Engineer: The target is a DUF4248 domain-containing protein from Porphyromonas, possibly just one domain of it, and the binder is a 78-residue minibinder.

Target sequence: MSKTLKITSVNQMCSVKELATLYYVDVLPEVASRNLRRDIKEYPELYQSLVESGWSDRKRTFTPRQVELLRRFLGDPI

Starting binder: NATEALFLRMAREYPAYAAVFRGQADIARREPRTFSEIIRSVRLDLYRAFRTIGDRDLYQRVAENFAARFREIRRAQQ

Structure prediction before any mutation:
Amino acid sequence: MSKTLKITSVNQMCSVKELATLYYVDVLPEVASRNLRRDIKEYPELYQSLVESGWSDRKRTFTPRQVELLRRFLGDPI
Amino acid sequence: NATEALFLRMAREYPAYAAVFRGQADIARREPRTFSEIIRSVRLDLYRAFRTIGDRDLYQRVAENFAARFREIRRAQQ
Repeated sequence: MSKTLKITSVNQMCSVKELATLYYVDVLPEVASRNLRRDIKEYPELYQSLVESGWSDRKRTFTPRQVELLRRFLGDPI
Repeated sequence: NATEALFLRMAREYPAYAAVFRGQADIARREPRTFSEIIRSVRLDLYRAFRTIGDRDLYQRVAENFAARFREIRRAQQ
């Protein structure tokens, strides 16, 4: 089974839309991105950690550290 | 309904999160939802329960097992 959490680019930036489609699998990428951006704010500890690491709502990519933070709180993608 | 059955099984397997999974099973019995709606709802409920229960390792295991098992249901229904 191909593991979707094999984000092989741990030291590379990851597109928000690309990552979101791994978490929200039955919607278009634009909708997935909107859902991810809205949902991370429902996890106060996660969102604060992301902001402290340089995240803002205008960003279109996650750093490898930010991807790891997402996995810690959201679990592996579906 | 496969989704309801999964949640009832997970409620038995993970007693600390049984209230989350029994609630989700009840919803699954009563309402049609898309896969993304289910995933979002379950993940948020698990996180909120984790904030009260603690034990990050258990939370991560439960979230991982939900993701893996729900992925199987999605594949079977395609």

What is the site like?

Analyst: It spans helices and loops of the target, mixing acidic residues (D39, E42, E45) and aromatic ones (Y23, Y24, Y43) with the C-terminal stretch from R71 to I78. All structures and binding outcomes here come from computation, and none is measured.

Engineer: Each variant is compared with the parent, the best design so far. How does R43->F/Y59->W/R71->V fare against the starting binder?

Analyst: It comes out behind in the prediction. Two binder arginines become hydrophobic and a tyrosine becomes a larger aromatic, but neither design has a reliable placement on the target, so contacts cannot explain the result.

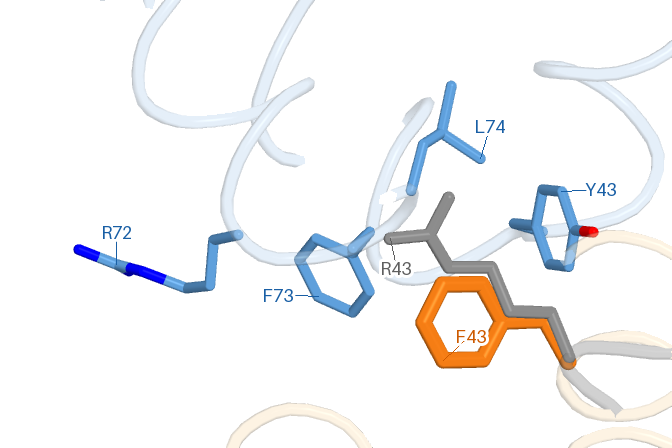
R43->F near target Y43, R72, F73 and L74, with the old binder laid onto the new pose, the old side chain gray, the new one orange and target residues blue. Throughout, dashed lines are the polar contacts of just the one model drawn; the text counts only contacts that most of the models share.

Engineer: What about R40->I?

Analyst: That is a predicted loss. Binder helix 3 trades a long, positive side chain for a branched nonpolar one, and the binding mode stays uncertain.

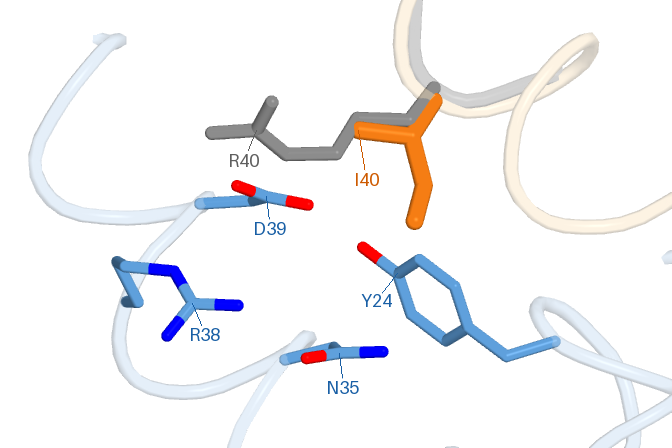
R40->I with target Y24, N35, R38 and D39.

Engineer: And R43->D?

Analyst: It underperforms in silico. The substitution shortens a helix 3 side chain and reverses its charge, though there are no trustworthy contacts to compare.

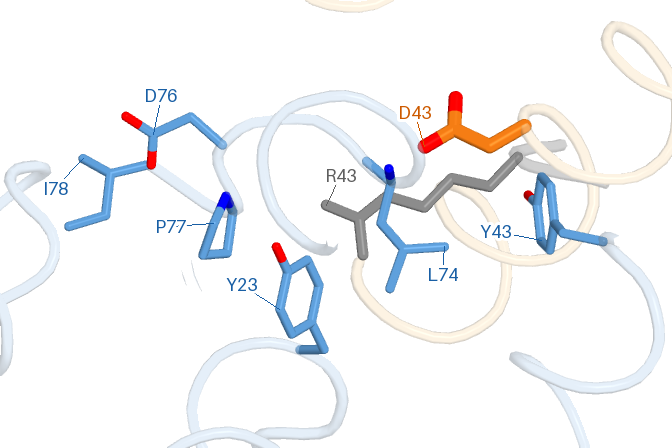
R43->D among target residues including Y23, L74 and D76.

Engineer: How does L44->K/R56->F/A67->D do?

Analyst: It is predicted to be tolerated, about level with the parent, and is not kept. Binder helix 3 gains a positive charge while helix 4 gains a ring and an acid. The pose remains unresolved, and opposing effects could be cancelling.

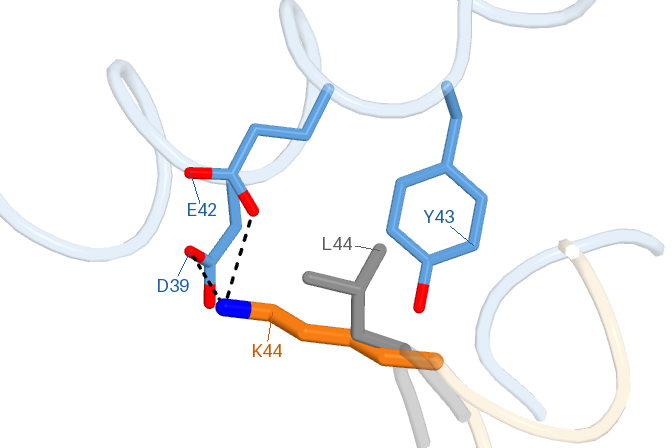
L44->K beside target D39, E42 and Y43.

Engineer: What does Y47->V do?

Analyst: It is predicted to be harmful. Valine removes a ring and a hydroxyl from helix 3 and suits helices rather poorly, but without a dependable pose the cause is unclear.

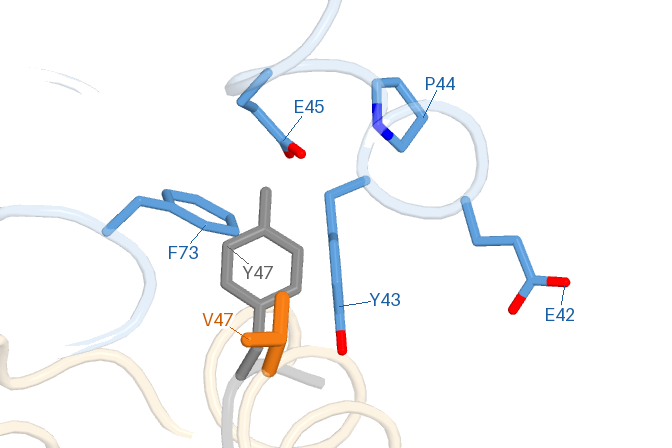
Y47->V with target E42, Y43, P44, E45 and F73.

Engineer: And next door, R48->P?

Analyst: This variant also falls behind in the prediction. Proline lacks the backbone NH that a helix needs, so it may distort helix 3. Again, no settled interface is available to check.

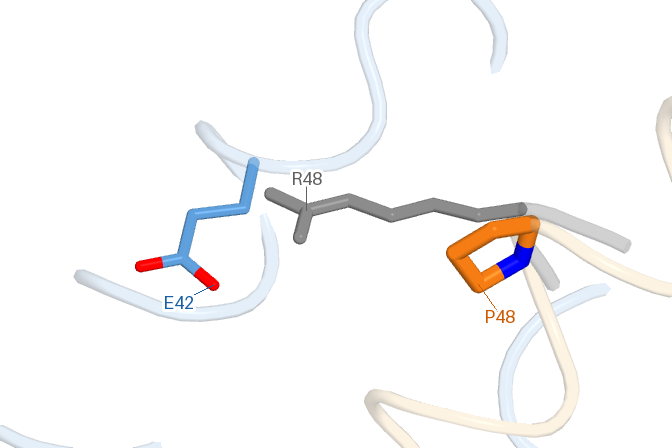
R48->P near target E42.

Engineer: What happens with R56->L?

Analyst: It is predicted to be harmless, with no real change, so the starting binder remains the parent. Where the arginine has no reliable placement, the leucine in helix 4 rests against target R72, but that contact brings no evident advantage.

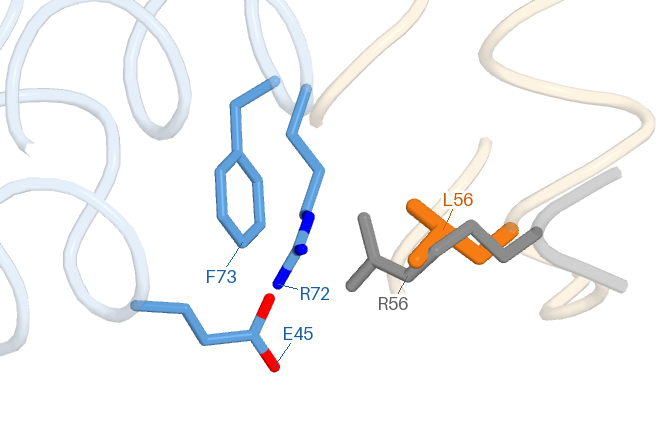
R56->L with target E45, R72 and F73.

Engineer: How about L44->K/F50->Y/R56->F?

Analyst: It comes out ahead in the prediction and becomes the parent. A defined interface replaces the uncertain one. In helix 3, binder K44 forms salt bridges with target D39 and E42 and a backbone hydrogen bond to Y43, while binder Y50 hydrogen-bonds to target E45. In helix 4, F56 lies against target R72 and F73.

Lysine complements the acids, tyrosine supplies a hydroxyl that phenylalanine lacks, and the new ring offers a flat packing surface, but none can be credited alone. The earlier variant sharing K44 and F56 only draws level, which suggests that Y50 helps, D67 hurts, or both.

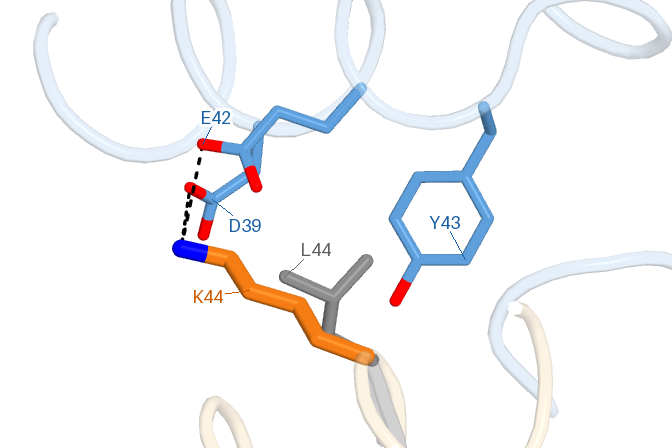
L44->K alongside target D39, E42 and Y43.

Engineer: On that parent, what does A63->L do?

Analyst: It gives a large predicted gain and is carried forward. Alanine in helix 4 has no lasting contact, whereas leucine reaches target L74 and G75, probably filling empty space with nonpolar surface. Elsewhere, binder R43 gains a hydrogen bond to the target Y23 backbone, and binder K44 and F70 settle against target Y43 and I78, respectively. Binder S36 loses its hydrogen bond to the target V25 backbone.

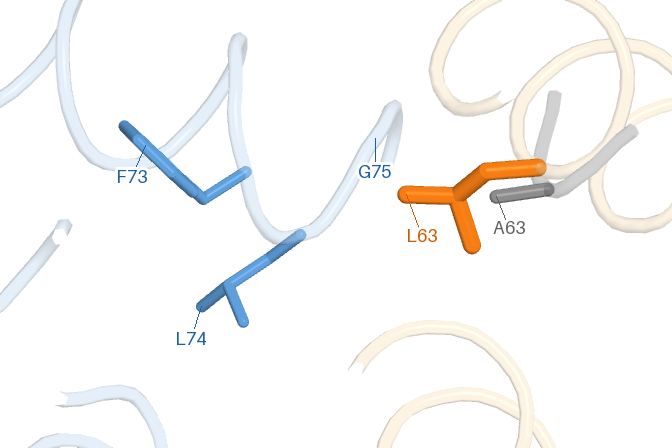
A63->L with target F73, L74 and G75.

Engineer: And R51->S/Q60->M/A67->S?

Analyst: The combination is predicted to be very damaging. Binder R51 in helix 3 grazes target P44 and E45, and serine loses that touch. In helix 4, position 60 still brushes target R72, and position 67 still brushes target D76 and I78. Such small contact changes do not explain the result or single out a substitution.

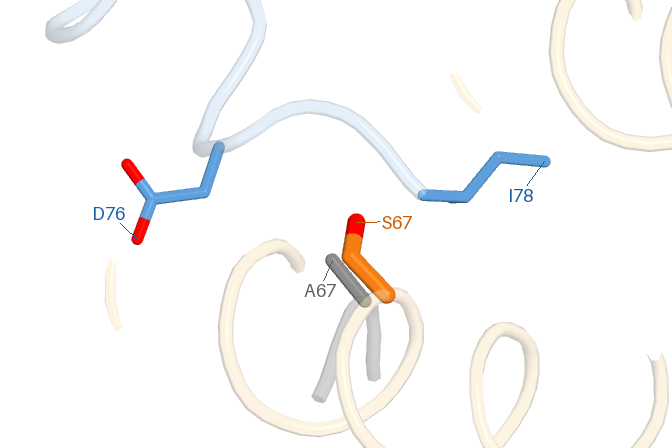
A67->S near target D76 and I78.

Engineer: What about Y47->M?

Analyst: It underperforms badly in silico. The binder's tyrosine sits against target Y43, P44 and F73 and hydrogen-bonds to the E45 backbone, while methionine retains only the Y43 and F73 contacts. Binder K44 also stops packing against target D39 and E42, and binder Y50 loses its bond to E45. A rigid ring with a polar tip seems to organize this patch in a way a flexible chain cannot.

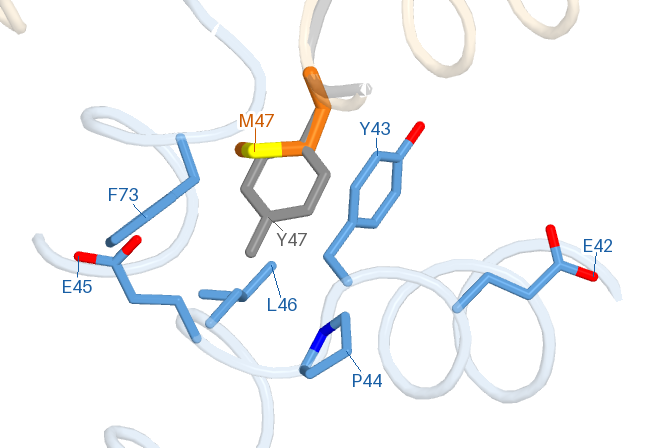
Y47->M among target residues including Y43, P44, E45 and F73.

Engineer: How does I39->E fare?

Analyst: It is a predicted loss. Isoleucine in helix 3 leans on target I78, whereas glutamate only skims target Y23. Binder R43 loses its packing on Y23 and its bonds to the target Y23 and L74 backbones. New hydrogen bonds, from binder S36 to target D26 and binder R71 to the target I78 backbone, apparently do not compensate.

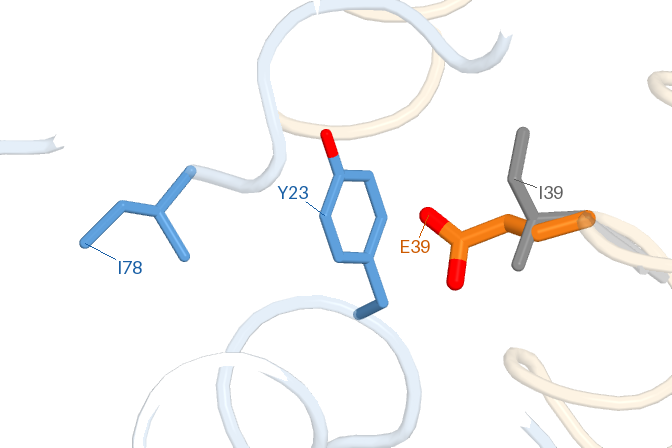
I39->E with target Y23 and I78.

Engineer: And R74->V, in helix 4?

Analyst: That comes out far behind in the prediction. The binder's arginine extends to target V25, while valine only brushes target I78. Lost reach may be part of the cost, as may the lost charge.

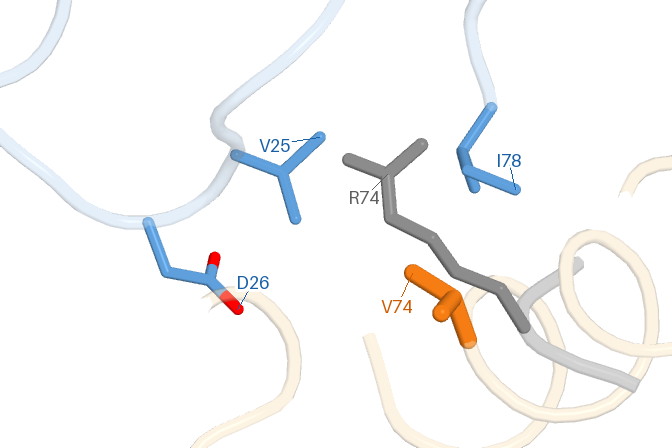
R74->V near target V25, D26 and I78.

Engineer: What does E64->F do?

Analyst: It outperforms the parent in silico and takes its place. Glutamate in helix 4 has no persistent partner, but phenylalanine spreads across target R71, G75 and D76. The ring probably buries more surface, and removing a negative charge near D76 may also help.

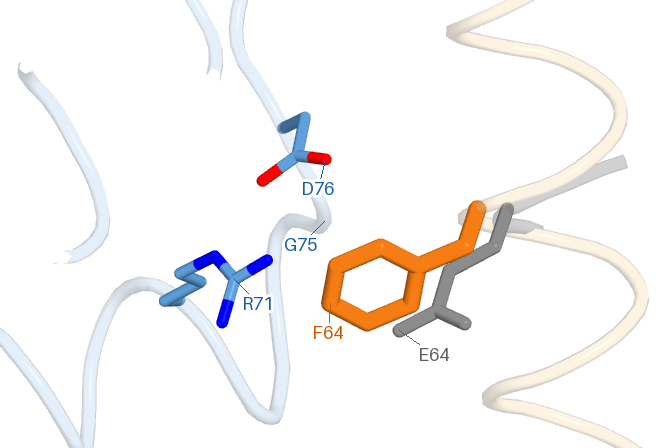
E64->F with target R71, G75 and D76.

Engineer: With F64 in place, how about R74->M?

Analyst: It is predicted to be very harmful. Methionine preserves the arginine's packing against target V25 and I78 but loses its hydrogen bond to the I78 backbone. Binder A67 gains contact with I78, while binder F64 leaves target R71. Taken with the valine result, this suggests that arginine's charged, hydrogen-bonding tip matters near the target's C-terminus.

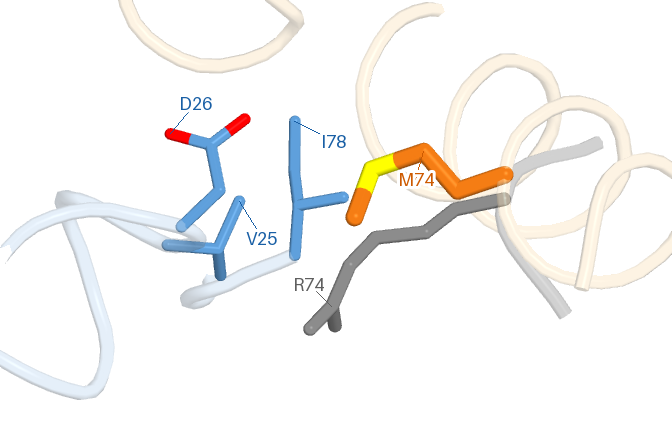
R74->M beside target V25, D26 and I78.

Engineer: And A67->D on its own?

Analyst: The predicted loss is large. Alanine in helix 4 fits against target D76, whereas aspartate only grazes L74, G75 and D76. Binder F64 loses its packing on target R71 and D76, and binder R43 its bond to the target Y23 backbone. Crowding and repulsion between the two aspartates are plausible causes.

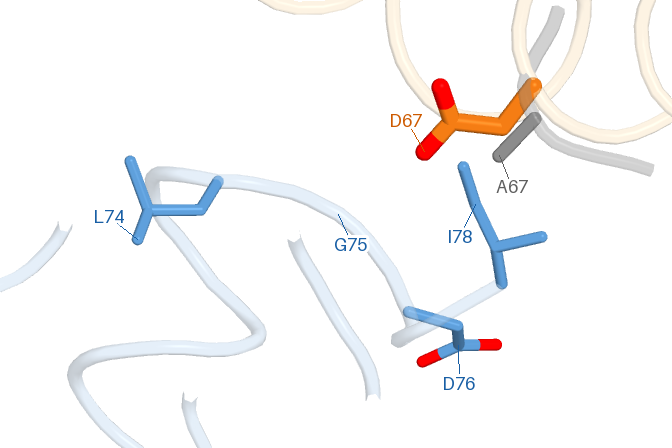
A67->D with target L74, G75, D76 and I78.

Engineer: What happens with Y50->I?

Analyst: It lands far behind in the prediction. Isoleucine cannot make tyrosine's hydrogen bond to target E45 and finds no stable contact. Binder R43 also loses its interactions with target Y23 and L74, while binder F35 and S36 gain backbone hydrogen bonds to target D26, and S36 meets target Y24. The tyrosine may therefore help set how helix 3 sits.

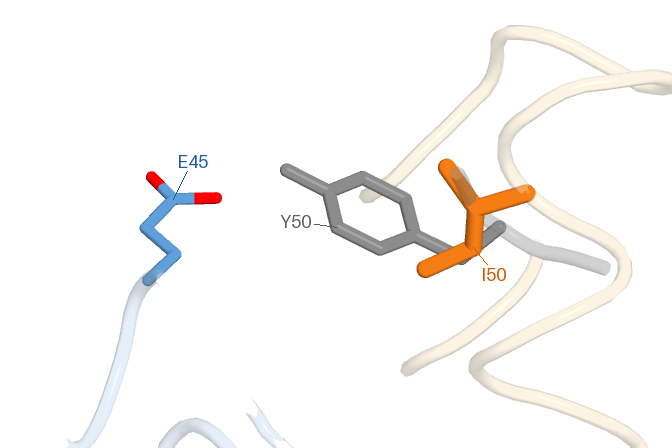
Y50->I near target E45.

Engineer: How about R43->W?

Analyst: It is predicted to be highly damaging. The binder's arginine lies along target Y23 and hydrogen-bonds to the backbones of Y23, L74 and D76. Tryptophan presses against target Y23, Y24 and L74 but keeps only the L74 bond. Binder K44 also loses its salt bridge to target D39 and its packing on D39 and E42. Extra bulk seems a poor substitute for arginine's ability to bridge separate backbone segments.

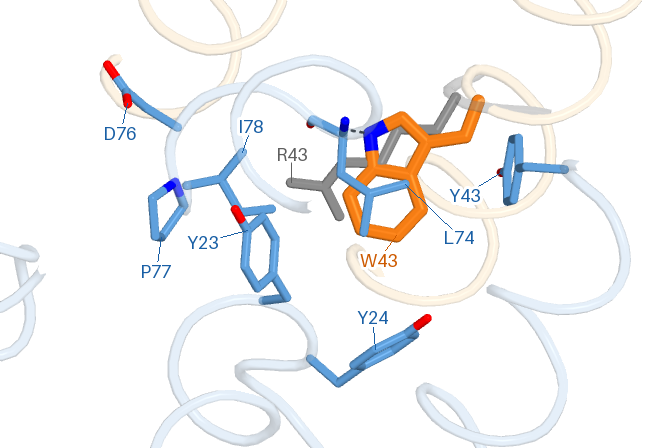
R43->W among target residues including Y23, Y24, L74 and D76.

Engineer: And Y47->F/Y59->R/F70->R?

Analyst: That variant underperforms severely in silico. In the parent, binder Y47 nestles against target Y43, P44 and F73 and bonds to the E45 backbone. In helix 4, Y59 bonds to the target F73 backbone and F70 covers target I78. The substitutions remove both hydroxyls and put charges in place of two rings, and the binder no longer has a reliable placement. Their separate effects cannot be untangled.

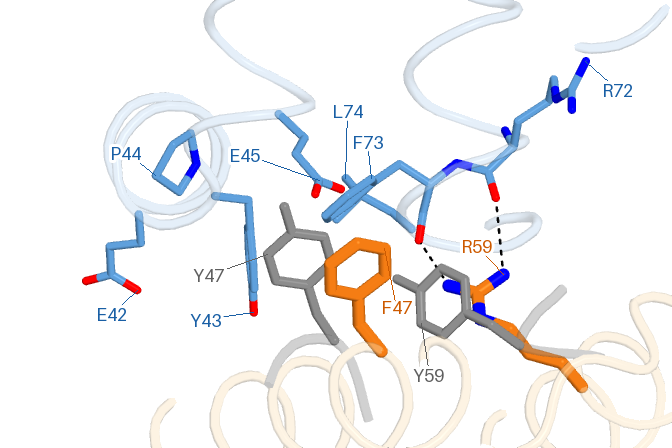
Y47->F and Y59->R with target residues including Y43, P44, E45 and F73.

Engineer: Which design is best overall?

Analyst: The one carrying L44->K/F50->Y/R56->F/A63->L/E64->F. It comes out far ahead of the start in the prediction, with a confidently modelled interface along binder helices 3 and 4.

Final binder: NATEALFLRMAREYPAYAAVFRGQADIARREPRTFSEIIRSVRKDLYRAYRTIGDFDLYQRVLFNFAARFREIRRAQQ

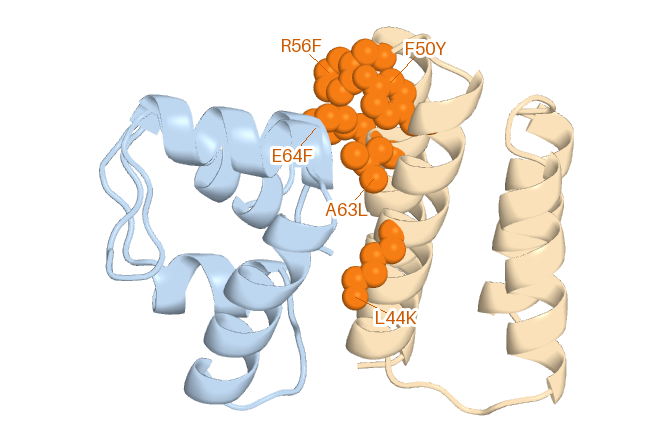
The whole final complex, with the target pale blue, the binder pale orange and side chains that differ from the start as orange spheres.

Engineer: So what does this target want from a binder?

Analyst: On binder helix 3, the predictions favor positive side chains at 40, 44 and 48, facing target D39 and E42. They also favor arginine at 43 to bridge target backbone segments, and tyrosines at 47 and 50 to hydrogen-bond with target E45.

On helix 4, they favor leucine at 63 and phenylalanine at 64 against the target's C-terminal stretch, a small alanine at 67, and arginine at 74 to bond with the target I78 backbone. Binder I39 and F70 give I78 nonpolar company. Binder F56 and Y59 engage the region around target F73, although, like K44 and F70, they are never isolated by a single substitution.

The predictions argue against acids at binder positions 39, 43 and 67, and against proline at 48. They also disfavor trading the hydrogen-bonding side chains at 43, 47, 50 and 74 for more hydrophobic ones, even when the replacement still packs against the target.